Interviewer: The target is a toxin from Macrococcus, and the binder, a 63-residue miniprotein, covers a surface made mostly of helices, with loops along its edge. What does that surface offer? These are the two sequences.
Target: MPYGLSGLYLGNPNVILIKKKLPYKKSVEVLSEEIGHYFTSAGDITDYKKNAKQEAQARRKGYELIVNFDSLIEAWKFGIHNLYGMAEYFEVSQDFIMKSIDHLKQKYGLVVMHNNYRILLDPLNITQFHEVY
Starting design: MRIFRRLLSELGEIIADLAEQEERAEREAAESGSEEDREKVRIVREIREELAELYEAAAAQLQ

Computed backbone of the complex, before any changes:
């Protein structure tokens, strides 16, 4: 697929949005992935040729644009603790949420300390630090 | 539409940054006259134009 210059490497999200009317959640996912392609090439804008490694990096960046530790904490504070609620809160599919969390597990491990919160990624659980008195 | 609008806003910022990068690349190419610098201008311009098309397509879905 020789889609180099017409869409940040691909018959990629850009082309899909232009040519198809997508369900809303899919539109969010596609837009996030397309923005991810930009970020994966920002260090050297002239070296963005398409390949599987770069496409995977862009997809993973797209996951983080939606699901990251800050946004997970925000969702948790709103009482959103299950997959269905997260899909509605983040406005993406449940599959996208699961893949985003898997990405975070692979990158950071199963336990993360962030902004006075302890985040467990399998199963997902978030607790705030409590001062011992 | 909260997330979609946030992503669209971020895309707008990226496009503005690319426009600045394009202007800078044009000045550098004018100064050097090199084919390498002219090629950089074309690449940056093409990326900015493609992202602008994405922006318009995405914005249209808010209609």

Designer: Its centre is greasy: the target's Val28, Leu31, Ile35 and Ile66, with Tyr24 to one side and Tyr38 to the other. Around them lie polar and charged groups, including Lys20, Glu34 and Tyr48. Two binder helices cover this surface, and the first supplies most of the greasy contacts. Everything here, structures and binding outcomes alike, is computed rather than measured. The starting design is the first reference.

Interviewer: The first design carries F4H, E53R and A58P. What do the old residues do?

Designer: Phe4, early in the first helix, lies against the target's Tyr24, Ser27, Val28 and Leu31, and its backbone hydrogen-bonds to Tyr24. In the second helix, Ala58 touches Leu31, while Glu53 makes only glancing contact. With all three mutations, the design is a poorer predicted binder, so the reference stays. The model doesn't place the new side chains reliably. Proline tends to disrupt helices, which may contribute, but the three effects can't be separated.

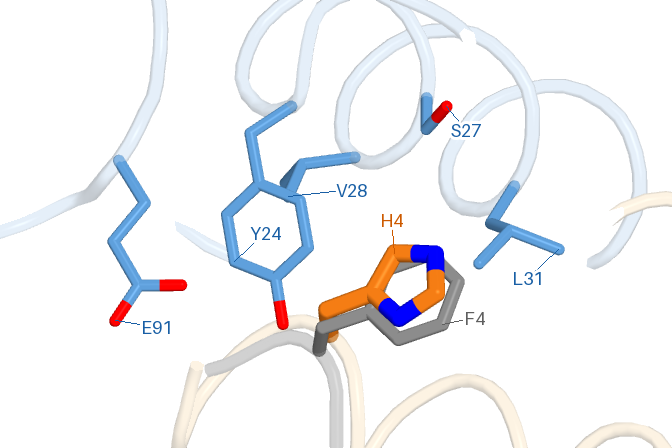
F4H in close-up, old side chain gray and new one orange, with the target's Tyr24, Ser27, Val28, Leu31 and Glu91 in blue. The close-ups each come from a single predicted structure, whose polar contacts are dashed; the text counts only contacts that most of the models share.

Interviewer: Next is L7K, alone. Where does Leu7 sit?

Designer: It is in the first helix, against the target's Val28, Leu31, Ser32 and Ile35. Predicted affinity falls with lysine there, and the mutation is dropped. The new contacts can't be read with confidence, but a likely reason is that a charged side chain is poorly suited to such greasy surroundings.

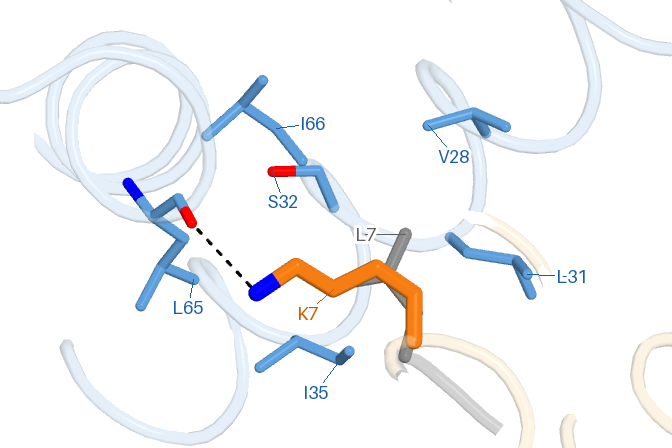
L7K beside the target's Val28, Leu31, Ser32, Ile35, Leu65 and Ile66.

Interviewer: Position 7 changes again in L7A, together with E50F and L54V. What is at stake?

Designer: Leu7 has the contacts just described. In the second helix, Leu54 packs against the target's Asn14, Leu31 and Glu34, and Glu50 lies loosely near Leu8 and Asn14. This design ranks far lower in the predictions, and the reference is unchanged. No trustworthy placement emerges for the new residues. Two leucines become smaller, so lost greasy contact is a plausible cause, though E50F may matter too.

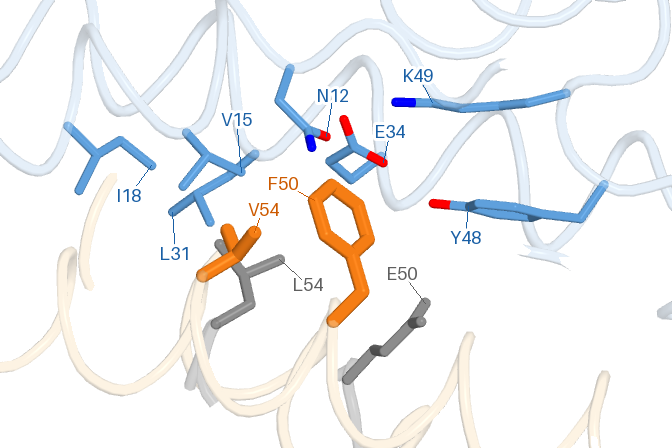
E50F and L54V near the target's Asn12, Val15, Ile18, Leu31, Glu34, Tyr48 and Lys49.

Interviewer: Now F4L, a single mutation. Phe4 still has its four packing partners and its backbone bond?

Designer: Yes, and predicted binding is stronger with leucine, so F4L is carried forward. Leu4 keeps the backbone hydrogen bond and the packing on Tyr24 but gives up Ser27, Val28 and Leu31. Elsewhere, the binder's Leu8 now meets the target's Leu31, Ile14 meets Ile35, and Leu54 meets Val15. Perhaps the smaller side chain lets its neighbours settle closer.

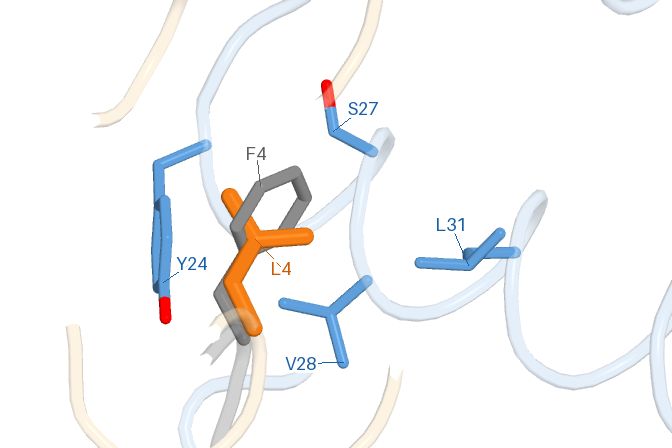
F4L with the target's Tyr24, Ser27, Val28 and Leu31.

Interviewer: On that new reference come L7W, L8Q and I43N. What do those three residues touch?

Designer: Leu7 packs on the target's Val28, Leu31, Ser32, Ile35 and Ile66, and Leu8 on Leu31. Ile43, in the second helix, packs on Thr46. Predicted affinity decreases sharply, and none of the three is kept. Their new positions are too uncertain to interpret. Tryptophan's bulk and the two polar replacements could each be harmful on this greasy face.

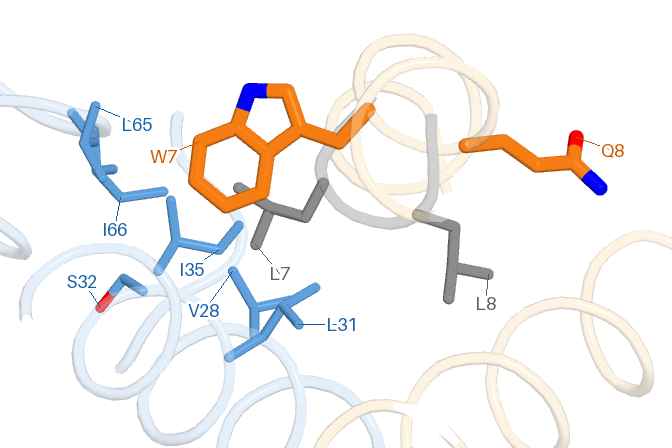
L7W and L8Q facing the target's Val28, Leu31, Ser32, Ile35, Leu65 and Ile66.

Interviewer: The following design has L11W, I14E and V44Y. How involved are the originals?

Designer: Ile14 is the most involved, packing on the target's Ile35 and Tyr38. Leu11 only grazes Leu31 and Ile35, and Val44 only grazes Ile45. Together the mutations make a far poorer predicted binder, leaving the reference as it was. Again the model gives no dependable view of the new contacts. Placing a charge where Ile14 had greasy contact is one possible cause, but the trio hides each share.

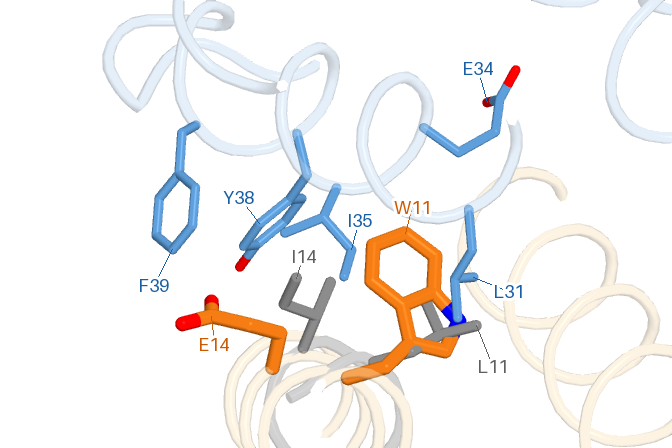
I14E and L11W near the target's Leu31, Glu34, Ile35, Tyr38 and Phe39.

Interviewer: Then A58S, A60E and Q61F, all near the end of the second helix. What is there beforehand?

Designer: Ala58 packs on the target's Ile18, Ala60 has no lasting contact, and Gln61 hydrogen-bonds to Ser27. The triple mutant ranks higher in the predictions and becomes the reference. Glu60 forms a salt bridge with the target's Lys21, Phe61 packs on Tyr24 and Ser27, and Ser58 sits loosely by Leu31. Ile3 loses Val28. The added charge pairing and aromatic contact probably help, though the mutations aren't tested apart.

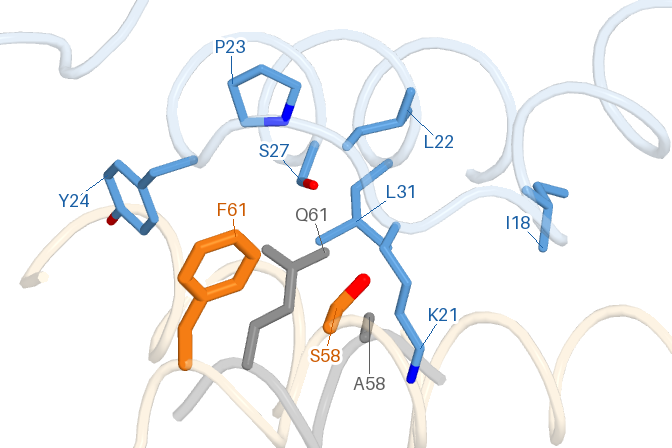
Q61F and A58S with the target's Ile18, Lys21, Leu22, Pro23, Tyr24, Ser27 and Leu31.

Interviewer: L4W returns to position 4. What does Leu4 hold at this point?

Designer: It packs on the target's Tyr24, and its backbone hydrogen-bonds there. With tryptophan, predicted binding is weaker, and Leu4 remains. Trp4 touches more, namely Tyr24, Ser27, Val28 and Leu31, but the backbone bond disappears, as do Glu60's salt bridge with Lys21 and Phe61's contact with Ser27. The larger side chain may be disturbing its surroundings.

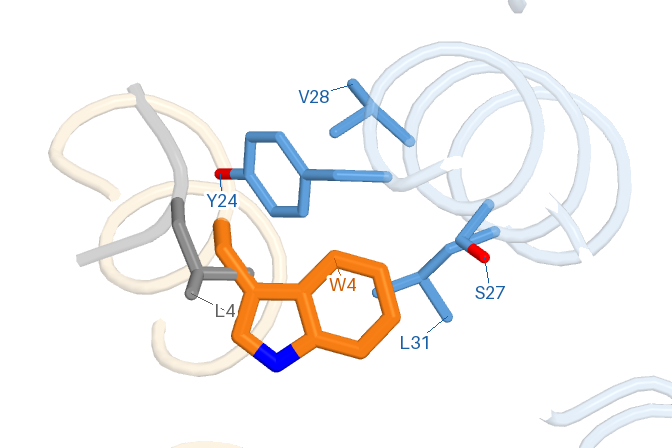
L4W beside the target's Tyr24, Ser27, Val28 and Leu31.

Interviewer: Next are E10D, I47N and E60Y. What are their starting contacts?

Designer: Glu10, in the first helix, packs on the target's Ile35 and Phe39. In the second, Ile47 packs on Ile45 and Tyr48, and Glu60 pairs with Lys21. The combination is a poorer predicted binder and isn't adopted. Asp10 only skims Ile35, and Tyr60 finds no stable partner. Asn47 keeps its packing and adds a hydrogen bond to Tyr48. Losing the Lys21 salt bridge may outweigh that gain.

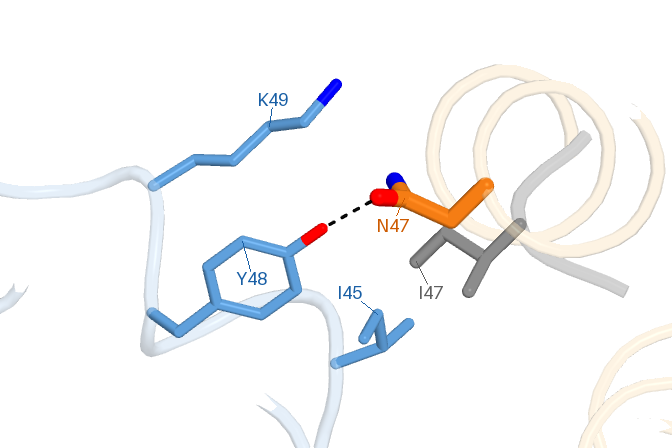
I47N near the target's Ile45, Tyr48 and Lys49.

Interviewer: Position 10 is then changed alone, as E10I. Glu10 still lies against Ile35 and Phe39?

Designer: It does. Predicted affinity rises with isoleucine, and E10I joins the reference. Ile10 keeps Ile35 but not Phe39, so the number of partners doesn't explain the result. A greasy side chain probably suits Ile35 better than a charged one.

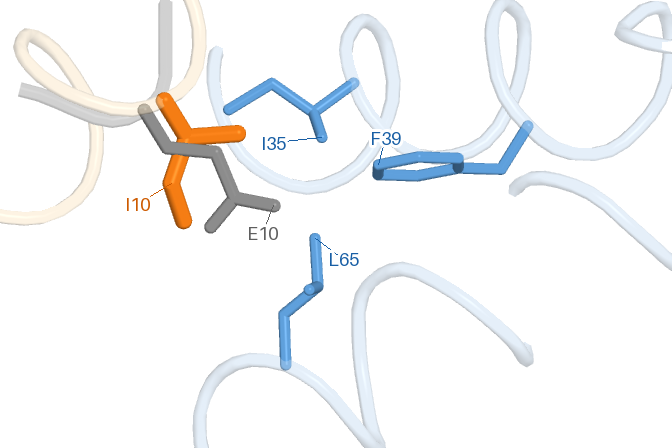
E10I with the target's Ile35, Phe39 and Leu65.

Interviewer: I3F, R6L and F61D come together. What do they replace?

Designer: Ile3 packs on the target's Phe90 and Glu91, with a backbone hydrogen bond to Glu91. Arg6's side chain hydrogen-bonds to Leu65's backbone, and Phe61 packs on Tyr24 and Ser27. This version ranks lower in the predictions, so all three are left out. Phe3 reaches Ile66, Tyr89, Phe90 and Glu91, but its backbone bond is gone. Leu6 merely brushes Leu65, and Asp61 packs on Tyr24 and hydrogen-bonds to Ser27. Leu6 can't replace arginine's side-chain hydrogen bond, which may be part of the cost.

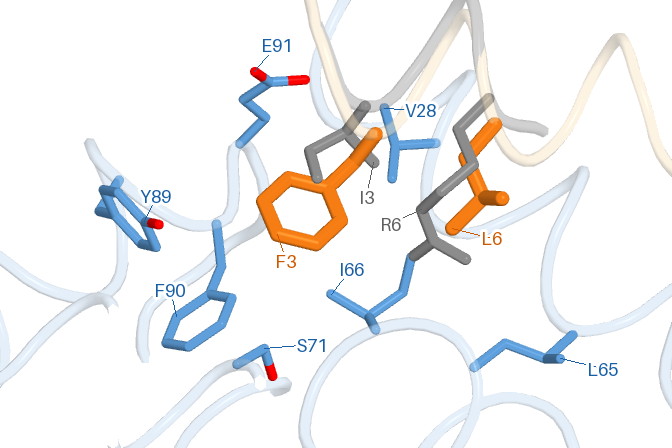
I3F and R6L around the target's Val28, Leu65, Ile66, Ser71, Tyr89, Phe90 and Glu91.

Interviewer: And L11P, E53D and L54A?

Designer: Leu11 makes light contact with the target's Leu31 and Ile35. Glu53 has a salt bridge with Lys19, and Leu54 packs on Val15, Ile18, Leu31 and Glu34. Predicted binding is far weaker, and the reference holds. The whole binder shifts in the model. Asp53 loses its partner, Ala54 keeps only Leu31 and Glu34, and Pro11 touches what Leu11 did. A proline within the first helix could account for the shift, but the others may contribute.

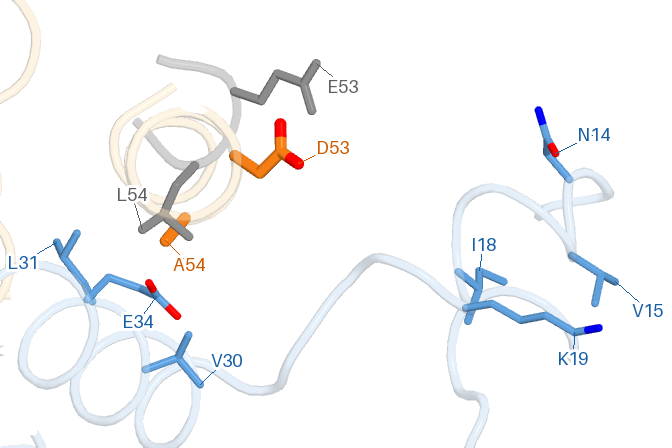
L54A and E53D near the target's Asn14, Val15, Ile18, Lys19, Val30, Leu31 and Glu34.

Interviewer: Position 11 appears again in L11T, with E50G and L51H. What do the old residues contribute?

Designer: Rather little: Leu11 grazes Leu31 and Ile35, Leu51 grazes Glu34 and Tyr48, and Glu50 packs on the target's Tyr9. The trio is a better predicted binder and is carried forward. His51 packs on Glu34 and hydrogen-bonds to Tyr48, a likely source of the gain. Thr11 touches the same residues as before, and Gly50 touches nothing lasting. Some contacts are lost, including Leu4's backbone bond and Glu53's link to Lys19, so the credit remains shared.

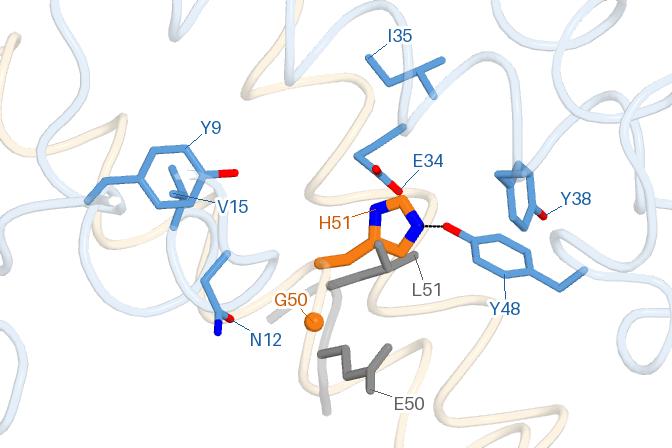
L51H and E50G with the target's Tyr9, Asn12, Val15, Glu34, Ile35, Tyr38 and Tyr48.

Interviewer: The next mutations are E53Y, L54I and S58R. What is in place there?

Designer: Glu53 now pairs with the target's Lys20, Leu54 packs on Val30, Leu31 and Glu34, and Ser58 packs on Leu31. Predicted affinity falls a long way, and none is retained. Tyr53 moves to Pro2, and Ile54 keeps only Glu34. Arg58 hydrogen-bonds to the backbones of Lys19 and Lys20 and packs on Leu22 and Ser27. Arginine so near two lysines may be repelled, and the lost salt bridge may add to that.

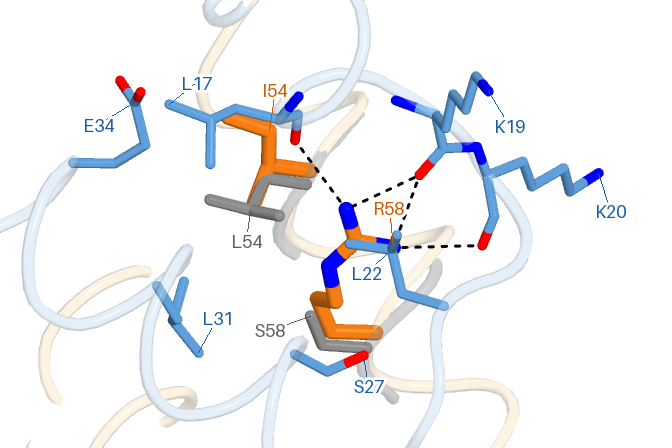
S58R and L54I near the target's Leu17, Lys19, Lys20, Leu22, Ser27, Leu31 and Glu34.

Interviewer: F61R is tried alone. What does Phe61 touch now?

Designer: The target's Pro23 and Tyr24. Arginine gives a poorer predicted binder, and Phe61 stays. Arg61 still packs on Tyr24, and its side chain hydrogen-bonds to Leu22's backbone, but Leu54 loses Val30 and Leu31. A charged side chain probably suits this spot less well than an aromatic one.

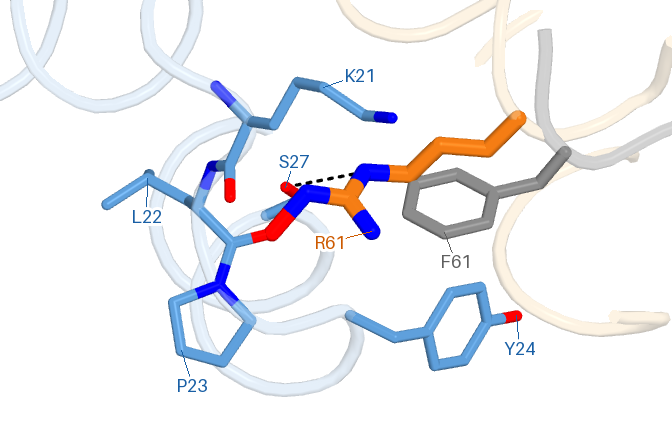
F61R beside the target's Lys21, Leu22, Pro23, Tyr24 and Ser27.

Interviewer: What about I3L, L7I and I47R?

Designer: Ile3 packs on Phe90 and Glu91 and has its backbone bond to Glu91. Leu7 packs on Val28, Leu31, Ser32, Ile35, Leu65 and Ile66, and Ile47 on Ile45 and Tyr48. This design ranks far lower in the predictions, and the reference stands. Leu3 keeps only Phe90, and Ile7 only Leu31 and Ile66. Arg47 hydrogen-bonds to the target's Ser41 and to Asp47's backbone. Arg2 also loses its contacts with Tyr89 and Glu91. The lost packing, mostly around position 7, plausibly outweighs the new hydrogen bonds.

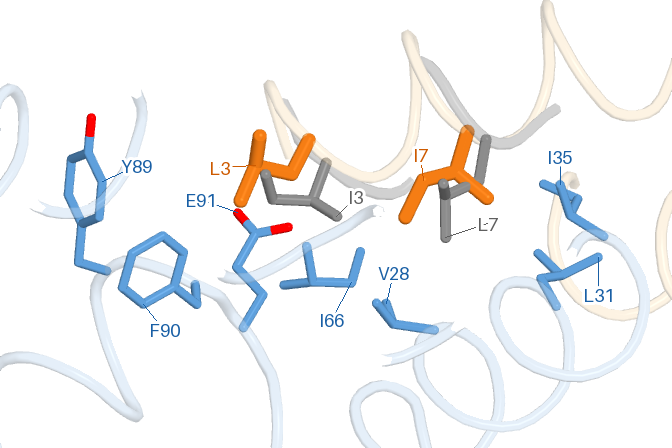
L7I and I3L with the target's Val28, Leu31, Ile35, Ile66, Tyr89, Phe90 and Glu91.

Interviewer: Which design stands as the overall best?

Designer: The one with F4L, E10I, L11T, E50G, L51H, A58S, A60E and Q61F. It is a far better predicted binder than the starting design, and its modelled interface is confident.
Best design: MRILRRLLSITGEIIADLAEQEERAEREAAESGSEEDREKVRIVREIREGHAELYEASAEFLQ

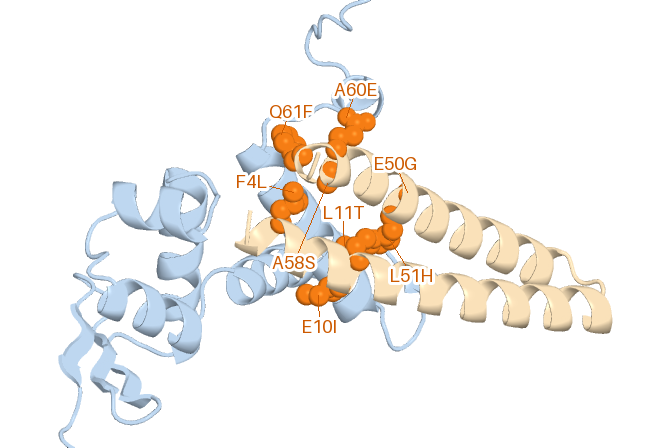
The whole complex, target pale blue and binder pale orange, with the side chains that differ from the starting design as orange spheres.

Interviewer: So what does this target want from a binder?

Designer: The predictions favor a greasy first helix. Leu7 is its centre: lysine alone weakens predicted binding, and alanine, tryptophan and isoleucine all appear in far poorer combinations. Position 4 favors leucine over both phenylalanine and tryptophan, so more contact isn't always better. Position 10 favors isoleucine over glutamate, beside the target's Ile35. Ile14 is best left greasy, though its only replacement, glutamate, came with other mutations.

On the second helix, Leu54 seems worth keeping, since valine, alanine and isoleucine each belong to far poorer sets. Phe61 suits Pro23 and Tyr24 better than arginine does. The edge favors matched polarity: glutamate at 53 and 60 near the target's lysines, and histidine at 51 near Glu34 and Tyr48, though these rest on combined mutations. What to avoid is charge against the greasy centre, bulk at position 4 and, more tentatively, proline within either helix.